Researcher: The site on this Rieske domain-containing protein from Cytophagales mixes acidic and basic side chains with histidines and exposed hydrophobic groups, spread over strands and loops. How does an antibody Fv complement such a patchwork?

The target sequence is: MTRQNFLKTCGATCLGAISLSTLLSSCKSVYYAQMPLLKGNTIEVSRKEFEIVSKKGDVTLRPFVLVEVKGQSFPIYLYRRSDTDYSAVLMKCSHQGNELNAHDGHLTCPAHGSEYDATGKVLEGPAEKSLTAYRVTADPQTIIIHIA

The starting Fv is: VH: QVQLQQSDAELVKPGASVKISCKASGYTFSSDTLHWVKQKPEQGLEWIGYIDPDNGFLKYNEKFKGKATLTADKSSSTAYMQLNSLTSEDSAVYFCKMLGRSYWGQGTTLTVSS VL: DIVMTQSQKFMSTSLGNRVSVTCKASQNIDIFVAWFQQKPGQSPKTLIYSAKNRASGVPDRFTGSGSGTDFTLTINNVQSEDLAEYFCQQRYELPFTFGGGTKLEIK

Computed backbone of the complex, before any changes:
Amino acid sequence: MTRQNFLKTCGATCLGAISLSTLLSSCKSVYYAQMPLLKGNTIEVSRKEFEIVSKKGDVTLRPFVLVEVKGQSFPIYLYRRSDTDYSAVLMKCSHQGNELNAHDGHLTCPAHGSEYDATGKVLEGPAEKSLTAYRVTADPQTIIIHIA
Amino acid sequence: QVQLQQSDAELVKPGASVKISCKASGYTFSSDTLHWVKQKPEQGLEWIGYIDPDNGFLKYNEKFKGKATLTADKSSSTAYMQLNSLTSEDSAVYFCKMLGRSYWGQGTTLTVSS
Amino acid sequence: DIVMTQSQKFMSTSLGNRVSVTCKASQNIDIFVAWFQQKPGQSPKTLIYSAKNRASGVPDRFTGSGSGTDFTLTINNVQSEDLAEYFCQQRYELPFTFGGGTKLEIK
Repeated sequence: MTRQNFLKTCGATCLGAISLSTLLSSCKSVYYAQMPLLKGNTIEVSRKEFEIVSKKGDVTLRPFVLVEVKGQSFPIYLYRRSDTDYSAVLMKCSHQGNELNAHDGHLTCPAHGSEYDATGKVLEGPAEKSLTAYRVTADPQTIIIHIA
Repeated sequence: QVQLQQSDAELVKPGASVKISCKASGYTFSSDTLHWVKQKPEQGLEWIGYIDPDNGFLKYNEKFKGKATLTADKSSSTAYMQLNSLTSEDSAVYFCKMLGRSYWGQGTTLTVSS
Repeated sequence: DIVMTQSQKFMSTSLGNRVSVTCKASQNIDIFVAWFQQKPGQSPKTLIYSAKNRASGVPDRFTGSGSGTDFTLTINNVQSEDLAEYFCQQRYELPFTFGGGTKLEIK
């Protein structure tokens, strides 16, 4: 626990009390869509934003991406259920408006411990209302988030 | 009074399937998610997954994909867990629970005996 | 998967004493831990959620604390009805995972 010369960032869990695989998992950051396109009342996101290509060329899919566009105070959590079925929720805690932390199928509020599923339904209080949700339409190439 | 009433204990042979029910009463069934938990004496508790009865959203612990299938019937306020291809490792007590209301069913004991 | 470790499998205490049940996460899970009590022959009962929040109907003598990787359930003024097994569970990310449990004996 005494590696005082090291950073206190994501790597703060690099103290010698945890395994290397656990440390690497702790340091993973969430993925933000690189090229979301705001078109009036819609945001277009390419399905390719979900693709992870390995060094061997294998493709796997992210379970979710975060979406930021001009005029939004909070990211949108875009969760992939299938190639044509997505959910999109605003990452603003419905209790007191804090920004949420995103995980696979689970959203957490660091302020008071509220928890939400990927569709924005409250799993644990003190929040009592669902997150703001957006309608999503999708085809195999393009996901469209309808913000009104 | 909120209650989660589970189906009776089952004694089954290896290779069979079983469907455990969890009937909710005393609240609006679709207002919370239903979680399933496995308990073996020496292995403790394992989270299997959940279903949101309102929208059908499902999440499984990867360990239980293919073993467990979660469903819900809003008209009867009942959640179900089907366990397939049973082996002795599936012998356990299975609980349903509500997360946001912190209620647990009474448990269903499954015994898989050859 | 996040591993939750309860290093003390068994504990003994006397009525009125204070005991602490510990739980260590394999990574930082912020405050997203719950504590459950399971009395012999019964289903588990939620005691604490989000590290420190008591569930409805849980006596004040049960308190939760900690954040990051180290979490504690403290039982003050232990009563005879506190004879149970106590489990932690992380709710930071799926799959949710439980600690191995700590059995408390009241002498």

Modeller: We can compare substitutions step by step, each against the current lead. All structures and binding effects here are computed predictions, not measurements. Numbering runs sequentially along each chain, rather than by an antibody scheme.

Researcher: What does light-chain R91Q do? Arg91, in CDR-L3, forms salt bridges with target Glu115 and Glu124, and its backbone hydrogen-bonds to target His106.

Modeller: Predicted affinity decreases sharply, and the variant has no reliable pose. Glutamine is neutral, so the likely cause is the loss of a positive charge beside two carboxylates. We keep the starting design.

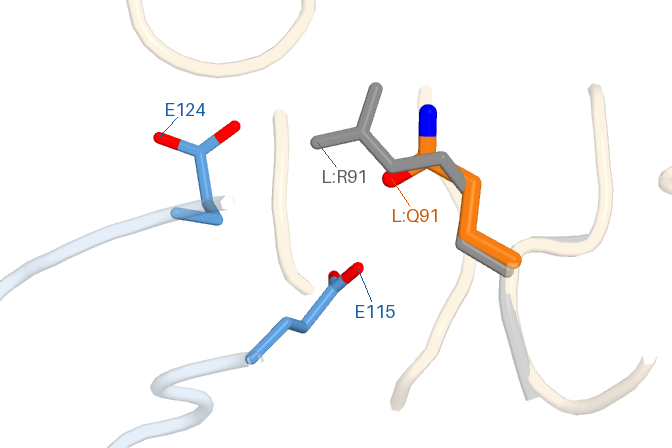
Light-chain R91Q overlaid on the earlier pose near target Glu115 and Glu124, with the old side chain gray, the new one orange and target residues blue. Throughout, dashed lines are the polar contacts of just the one model drawn; the text counts only contacts that most of the models share.

Researcher: And heavy-chain K59R, in CDR-H2? Lys59 hydrogen-bonds to target Tyr79 and pairs with target Asp104.

Modeller: Predicted affinity is essentially unchanged. Arginine keeps both interactions, rests against Asp104 and hydrogen-bonds to its backbone. The extras may add little when lysine already supplies the salt bridge. It is not adopted here.

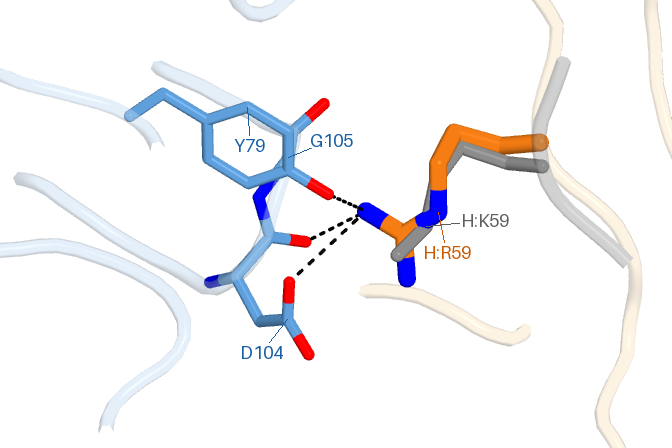
Heavy-chain K59R with target Tyr79, Asp104 and Gly105.

Researcher: Heavy-chain Gly56, in the same loop, has no steady contact with the target. What about G56D?

Modeller: The variant is predicted to bind about as well. Aspartate finds no lasting partner either, which probably explains the indifference. Glycine stays.

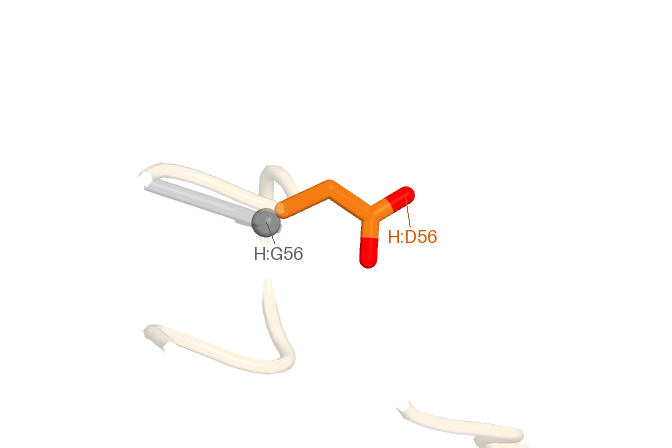
Heavy-chain G56D, with no target residue close enough to draw.

Researcher: Next door, heavy-chain Asn55 only grazes target Arg81 and Thr119. How does N55Y fare?

Modeller: It is predicted to weaken binding, so we keep asparagine. The ring does lie against Thr119, and the contacts alone don't explain the loss.

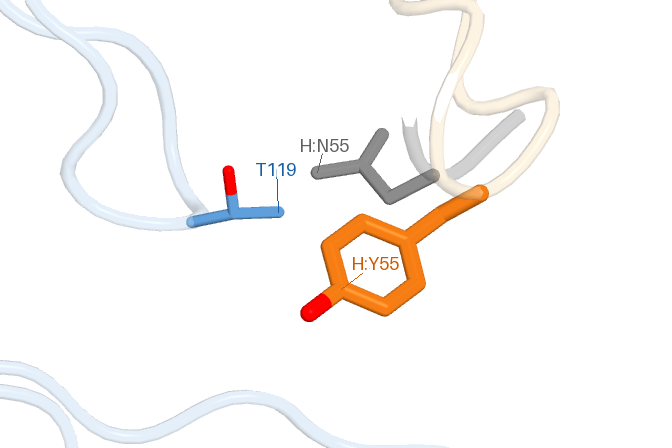
Heavy-chain N55Y with target Thr119.

Researcher: What about light-chain F32Y together with light-chain N53S? Phe32, in CDR-L1, sits against target Thr108, Gly113 and Glu115, while Asn53, in CDR-L2, just brushes target His112.

Modeller: The pair is expected to give a much weaker binder, and is dropped. No dependable pose emerges, and this step alone cannot divide the blame between the substitutions.

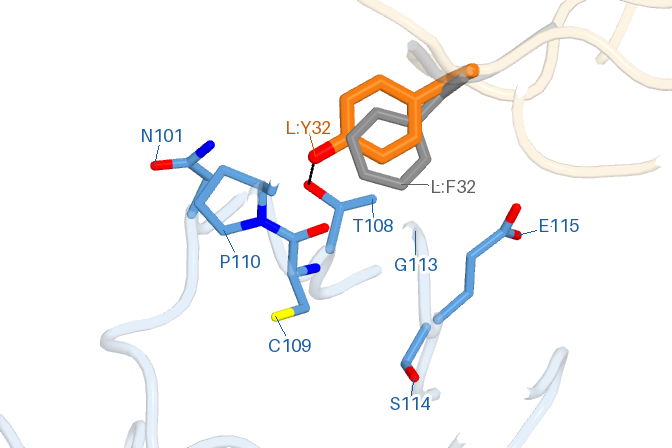
Light-chain F32Y near target Thr108, Cys109, Gly113 and Glu115.

Researcher: Heavy-chain Leu99, in CDR-H3, contacts target Leu123. What happens with L99G?

Modeller: Predicted affinity increases, and this becomes the current lead. Glycine hardly reaches Leu123, but heavy-chain Tyr50 gains contact with target Asp117. Removing the side chain may let the surfaces settle differently, or allow a more favorable loop conformation.

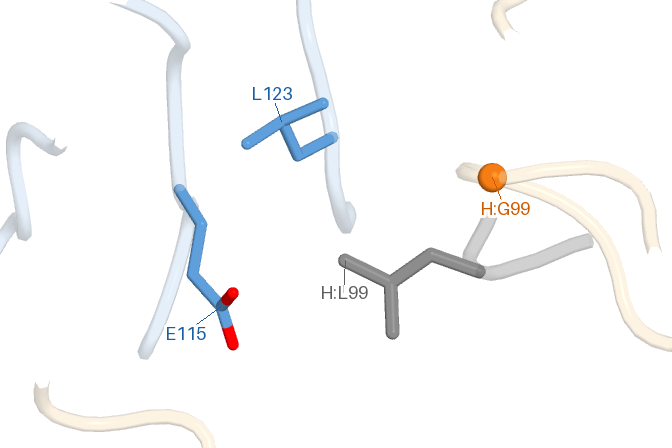
Heavy-chain L99G with target Glu115 and Leu123.

Researcher: Suppose heavy-chain K59R is made in this background, where Lys59 shows only its hydrogen bond to target Tyr79.

Modeller: Now it is predicted to strengthen binding, and is carried forward. Arginine holds Tyr79 and adds both a salt bridge to target Asp104 and a hydrogen bond to that residue's backbone. The likely difference is that its longer reach now supplies a missing charge pair, where earlier it replaced an existing one.

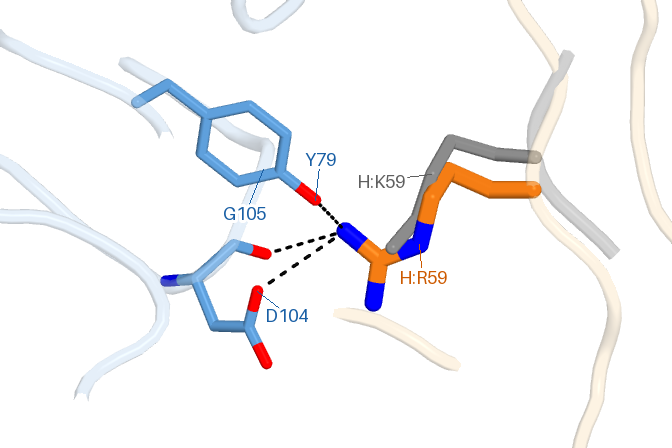
Heavy-chain K59R beside target Tyr79, Asp104 and Gly105.

Researcher: How about heavy-chain D52W with light-chain R91L? Asp52, in CDR-H2, pairs with target Lys121 but lies near the like-charged target Asp117. Arg91 has its salt bridge to target Glu115 and its backbone bond to target His106.

Modeller: That variant is predicted to bind far more weakly, with no trustworthy pose, and is discarded. Hydrophobic groups replace two salt-bridging residues at once. The result fits the earlier loss of Arg91, but doesn't isolate either substitution.

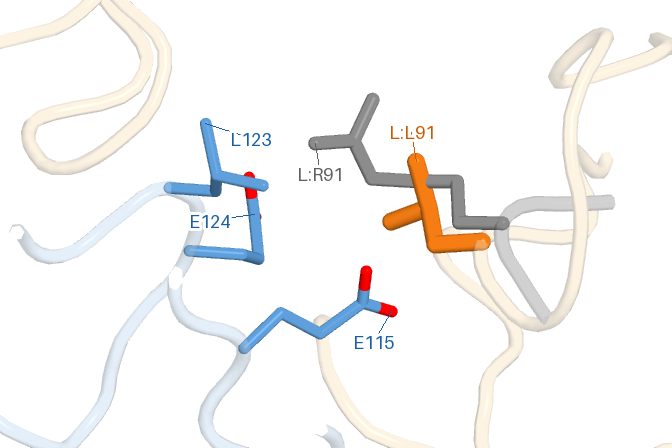
Light-chain R91L with target Glu115, Leu123 and Glu124.

Researcher: What does light-chain F32S do, given that Phe32 covers target Thr108, Gly113 and Glu115?

Modeller: Predicted affinity decreases, so the current lead stands. Serine makes only a glancing contact with Thr108. Light-chain Asp30, Ile31 and Tyr49 pick up target Asn101, His112 and Gly125 respectively, while heavy-chain Asn55 loses a hydrogen bond to target Thr119. The gains apparently cannot replace the ring's packing.

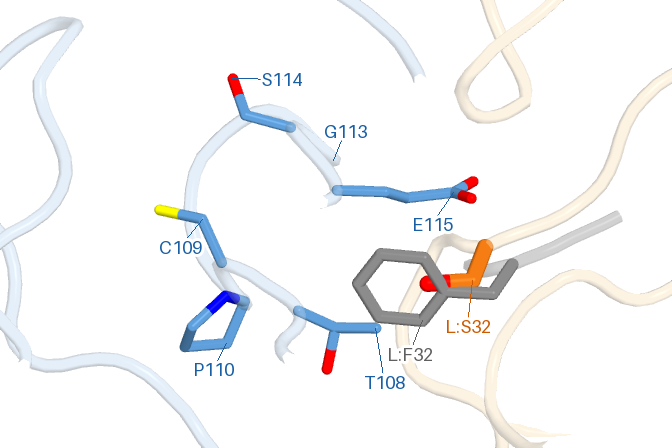
Light-chain F32S near target Thr108, Gly113 and Glu115.

Researcher: Heavy-chain Gly100, in CDR-H3, skims target Leu123 and Glu124. And G100K?

Modeller: It is predicted to bind more tightly and becomes the current lead. Lysine lies along target Val122 and Leu123. No salt bridge to Glu124 appears, so the benefit plausibly comes from its long hydrocarbon stem covering hydrophobic surface.

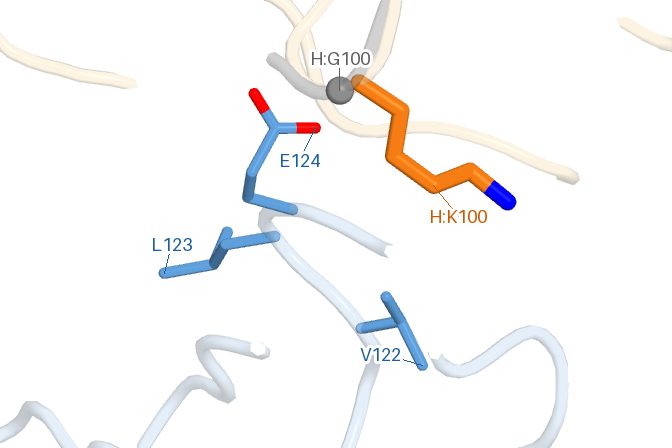
Heavy-chain G100K with target Val122, Leu123 and Glu124.

Researcher: What about light-chain F32Y alone? Phe32 now touches target Thr108, Cys109, Gly113 and Glu115.

Modeller: It is predicted to bind much worse, and is not kept. Tyrosine retains most of the packing and hydrogen-bonds to the Cys109 backbone, but heavy-chain Lys100 loses target Leu123. Accommodating the hydroxyl may shift the Fv at a cost elsewhere.

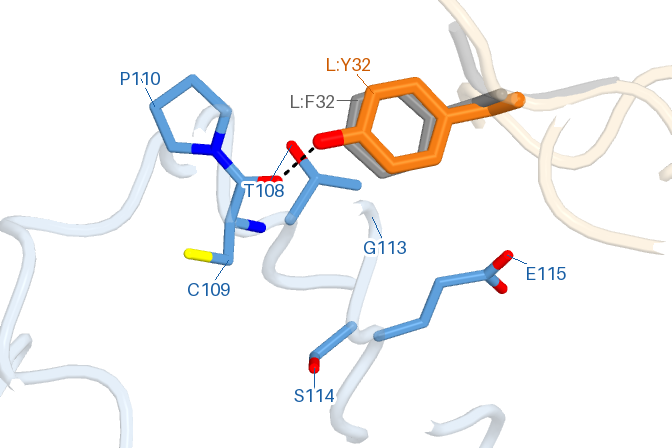
Light-chain F32Y beside target Thr108, Cys109, Gly113 and Glu115.

Researcher: Take light-chain F32H with light-chain Y49A. Phe32 has those same contacts, and Tyr49, a framework residue, rests against target Glu124.

Modeller: Together they are expected to make a stronger binder, and both are carried forward. His32 keeps Thr108 and Gly113, and Ala49 still meets Glu124. Light-chain Asp30 gains a hydrogen bond to target Asn101, as does the light-chain Tyr92 backbone to target His103. The heavy chain loses hydrogen bonds from Ser30 to target Lys121 and from Asn55 to target Thr119. Smaller side chains may seat the light chain better, though neither substitution can be credited alone.

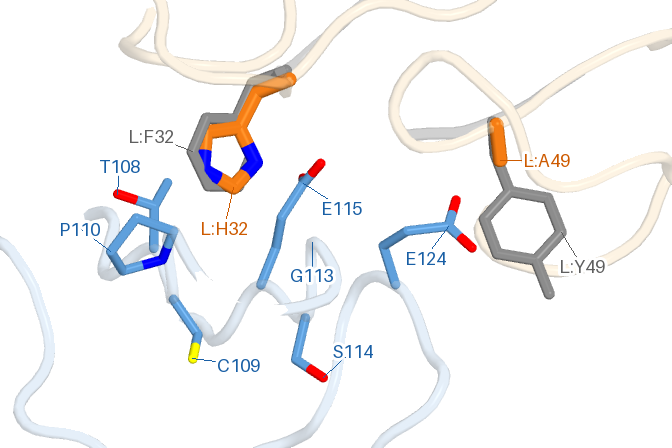
Light-chain F32H and Y49A near target Thr108, Gly113, Glu115 and Glu124.

Researcher: With Ala49 in place, what does light-chain H32Y do? His32 lies against target Thr108 and Gly113.

Modeller: Predicted affinity decreases steeply, so histidine stays. Tyrosine keeps those contacts and again bonds to the target Cys109 backbone, and heavy-chain Asn55 regains target Thr119. However, heavy-chain Lys100 loses target Leu123, and light-chain Asp30 and Ile31 lose target Asn101 and His112. The pattern suggests that tyrosine is too long to fit without disturbing other contacts.

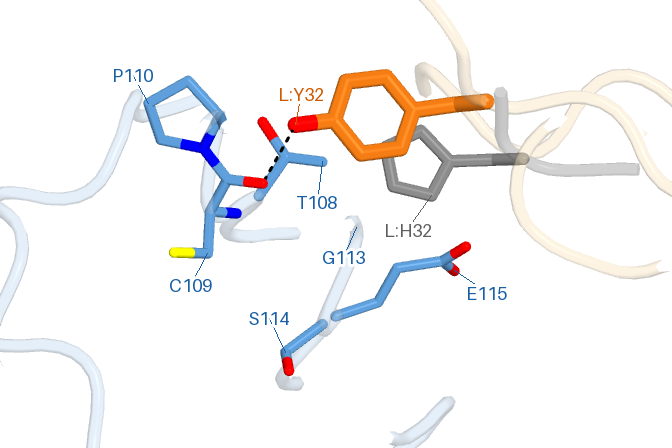
Light-chain H32Y near target Thr108, Cys109 and Gly113.

Researcher: Heavy-chain Phe57, in CDR-H2, spans target Tyr79, Arg81, Asp117, Ala118 and Thr119. What about F57L?

Modeller: Predicted affinity stays about level, and the current lead is retained. Leucine reaches only Arg81 and Asp117. New hydrogen bonds may compensate: heavy-chain Ser30 to target Lys121, and heavy-chain Asn55 to Arg81 and Thr119.

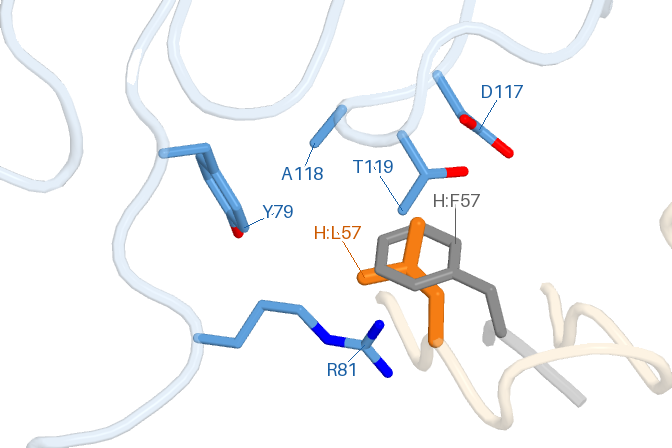
Heavy-chain F57L with target Tyr79, Arg81, Asp117, Ala118 and Thr119.

Researcher: And heavy-chain D54W? Asp54, also in CDR-H2, forms a salt bridge with target Lys121.

Modeller: It is predicted to bind more weakly and is set aside. Tryptophan scarcely meets Lys121, so a charge pair seems to be given up for almost no packing.

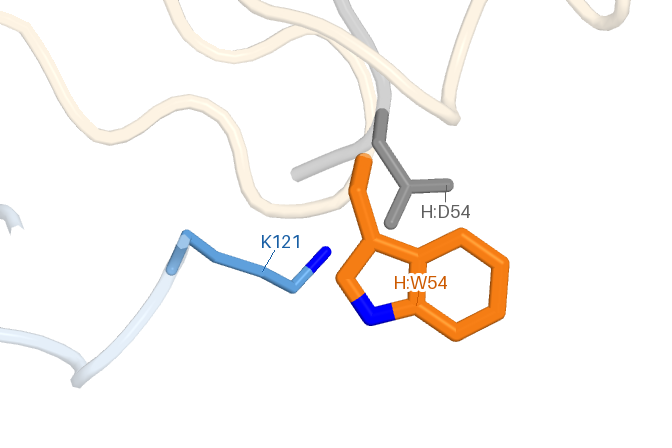
Heavy-chain D54W with target Lys121.

Researcher: How does heavy-chain N55Y behave in the current lead, where Asn55 lightly touches target Thr119 and Lys121?

Modeller: Again it is predicted to weaken binding, and is left out. This time the ring leans on target Arg81. Neither placement helps, perhaps because this turn of the loop prefers a compact polar residue.

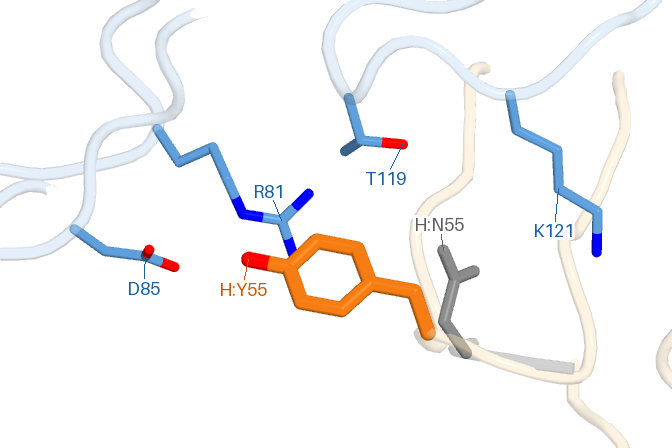
Heavy-chain N55Y with target Arg81, Asp85, Thr119 and Lys121.

Researcher: What of heavy-chain D52E with light-chain Y92W? Asp52 pairs with target Lys121, close to target Asp117. Tyr92, in CDR-L3, lies against target His103 and bonds to it through the backbone.

Modeller: The combination is predicted to bind worse and is not adopted. Glu52 hydrogen-bonds to target Thr119 and touches Lys121, but loses the salt bridge while staying near Asp117. Trp92 keeps His103 and adds target Asn101. Heavy-chain Ser30 and Thr33 gain Lys121, and heavy-chain Tyr50 gains Asp117, but heavy-chain Lys100 loses target Leu123 and light-chain Asp30 loses its bond to Asn101. The losses probably outweigh the gains, though the two substitutions cannot be separated.

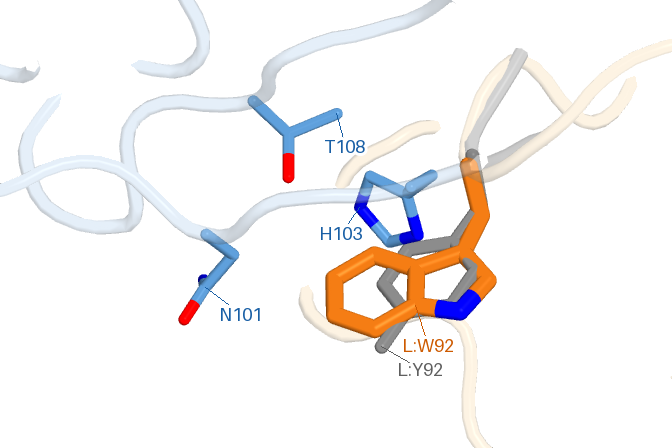
Light-chain Y92W with target Asn101, His103 and Thr108.

Researcher: Which design comes out best overall?

Modeller: The one carrying heavy-chain K59R, L99G and G100K with light-chain F32H and Y49A. It is predicted to bind far better than the start, with a confidently modelled interface.

Its sequence is: VH: QVQLQQSDAELVKPGASVKISCKASGYTFSSDTLHWVKQKPEQGLEWIGYIDPDNGFLRYNEKFKGKATLTADKSSSTAYMQLNSLTSEDSAVYFCKMGKRSYWGQGTTLTVSS VL: DIVMTQSQKFMSTSLGNRVSVTCKASQNIDIHVAWFQQKPGQSPKTLIASAKNRASGVPDRFTGSGSGTDFTLTINNVQSEDLAEYFCQQRYELPFTFGGGTKLEIK

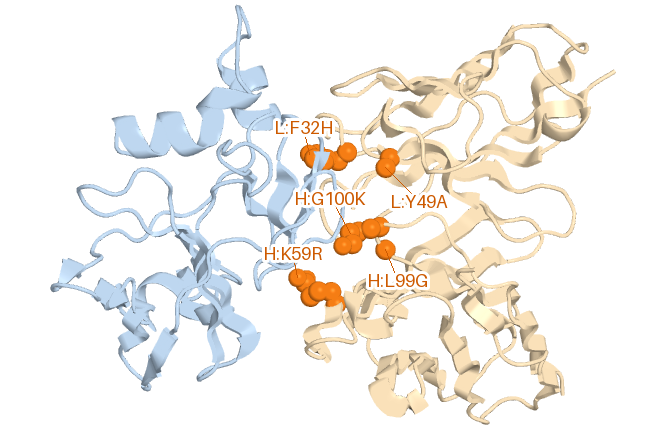
The final complex, with the target pale blue, the binder pale orange and side chains that differ from the start as orange spheres.

Researcher: So what does this target want from a binder?

Modeller: The predictions favor matched charges: light-chain Arg91 at target Glu115, heavy-chain Arg59 at target Asp104, and heavy-chain Asp52 and Asp54 at target Lys121. They favor glycine at heavy-chain 99, next to a long lysine that covers target Val122 and Leu123. Against target Thr108 and Gly113, they favor a compact ring at light-chain 32, best as histidine paired with alanine at light-chain 49. Light-chain Tyr92, Leu94 and Phe96 cover target His103 and His106 in the final model, while heavy-chain 57 accepts phenylalanine or leucine.

The predictions disfavor removing those charges, tyrosine or serine at light-chain 32, and large aromatics at heavy-chain 54 and 55. An added hydrogen bond or contact seems worthwhile only when the rest of the interface can accommodate it.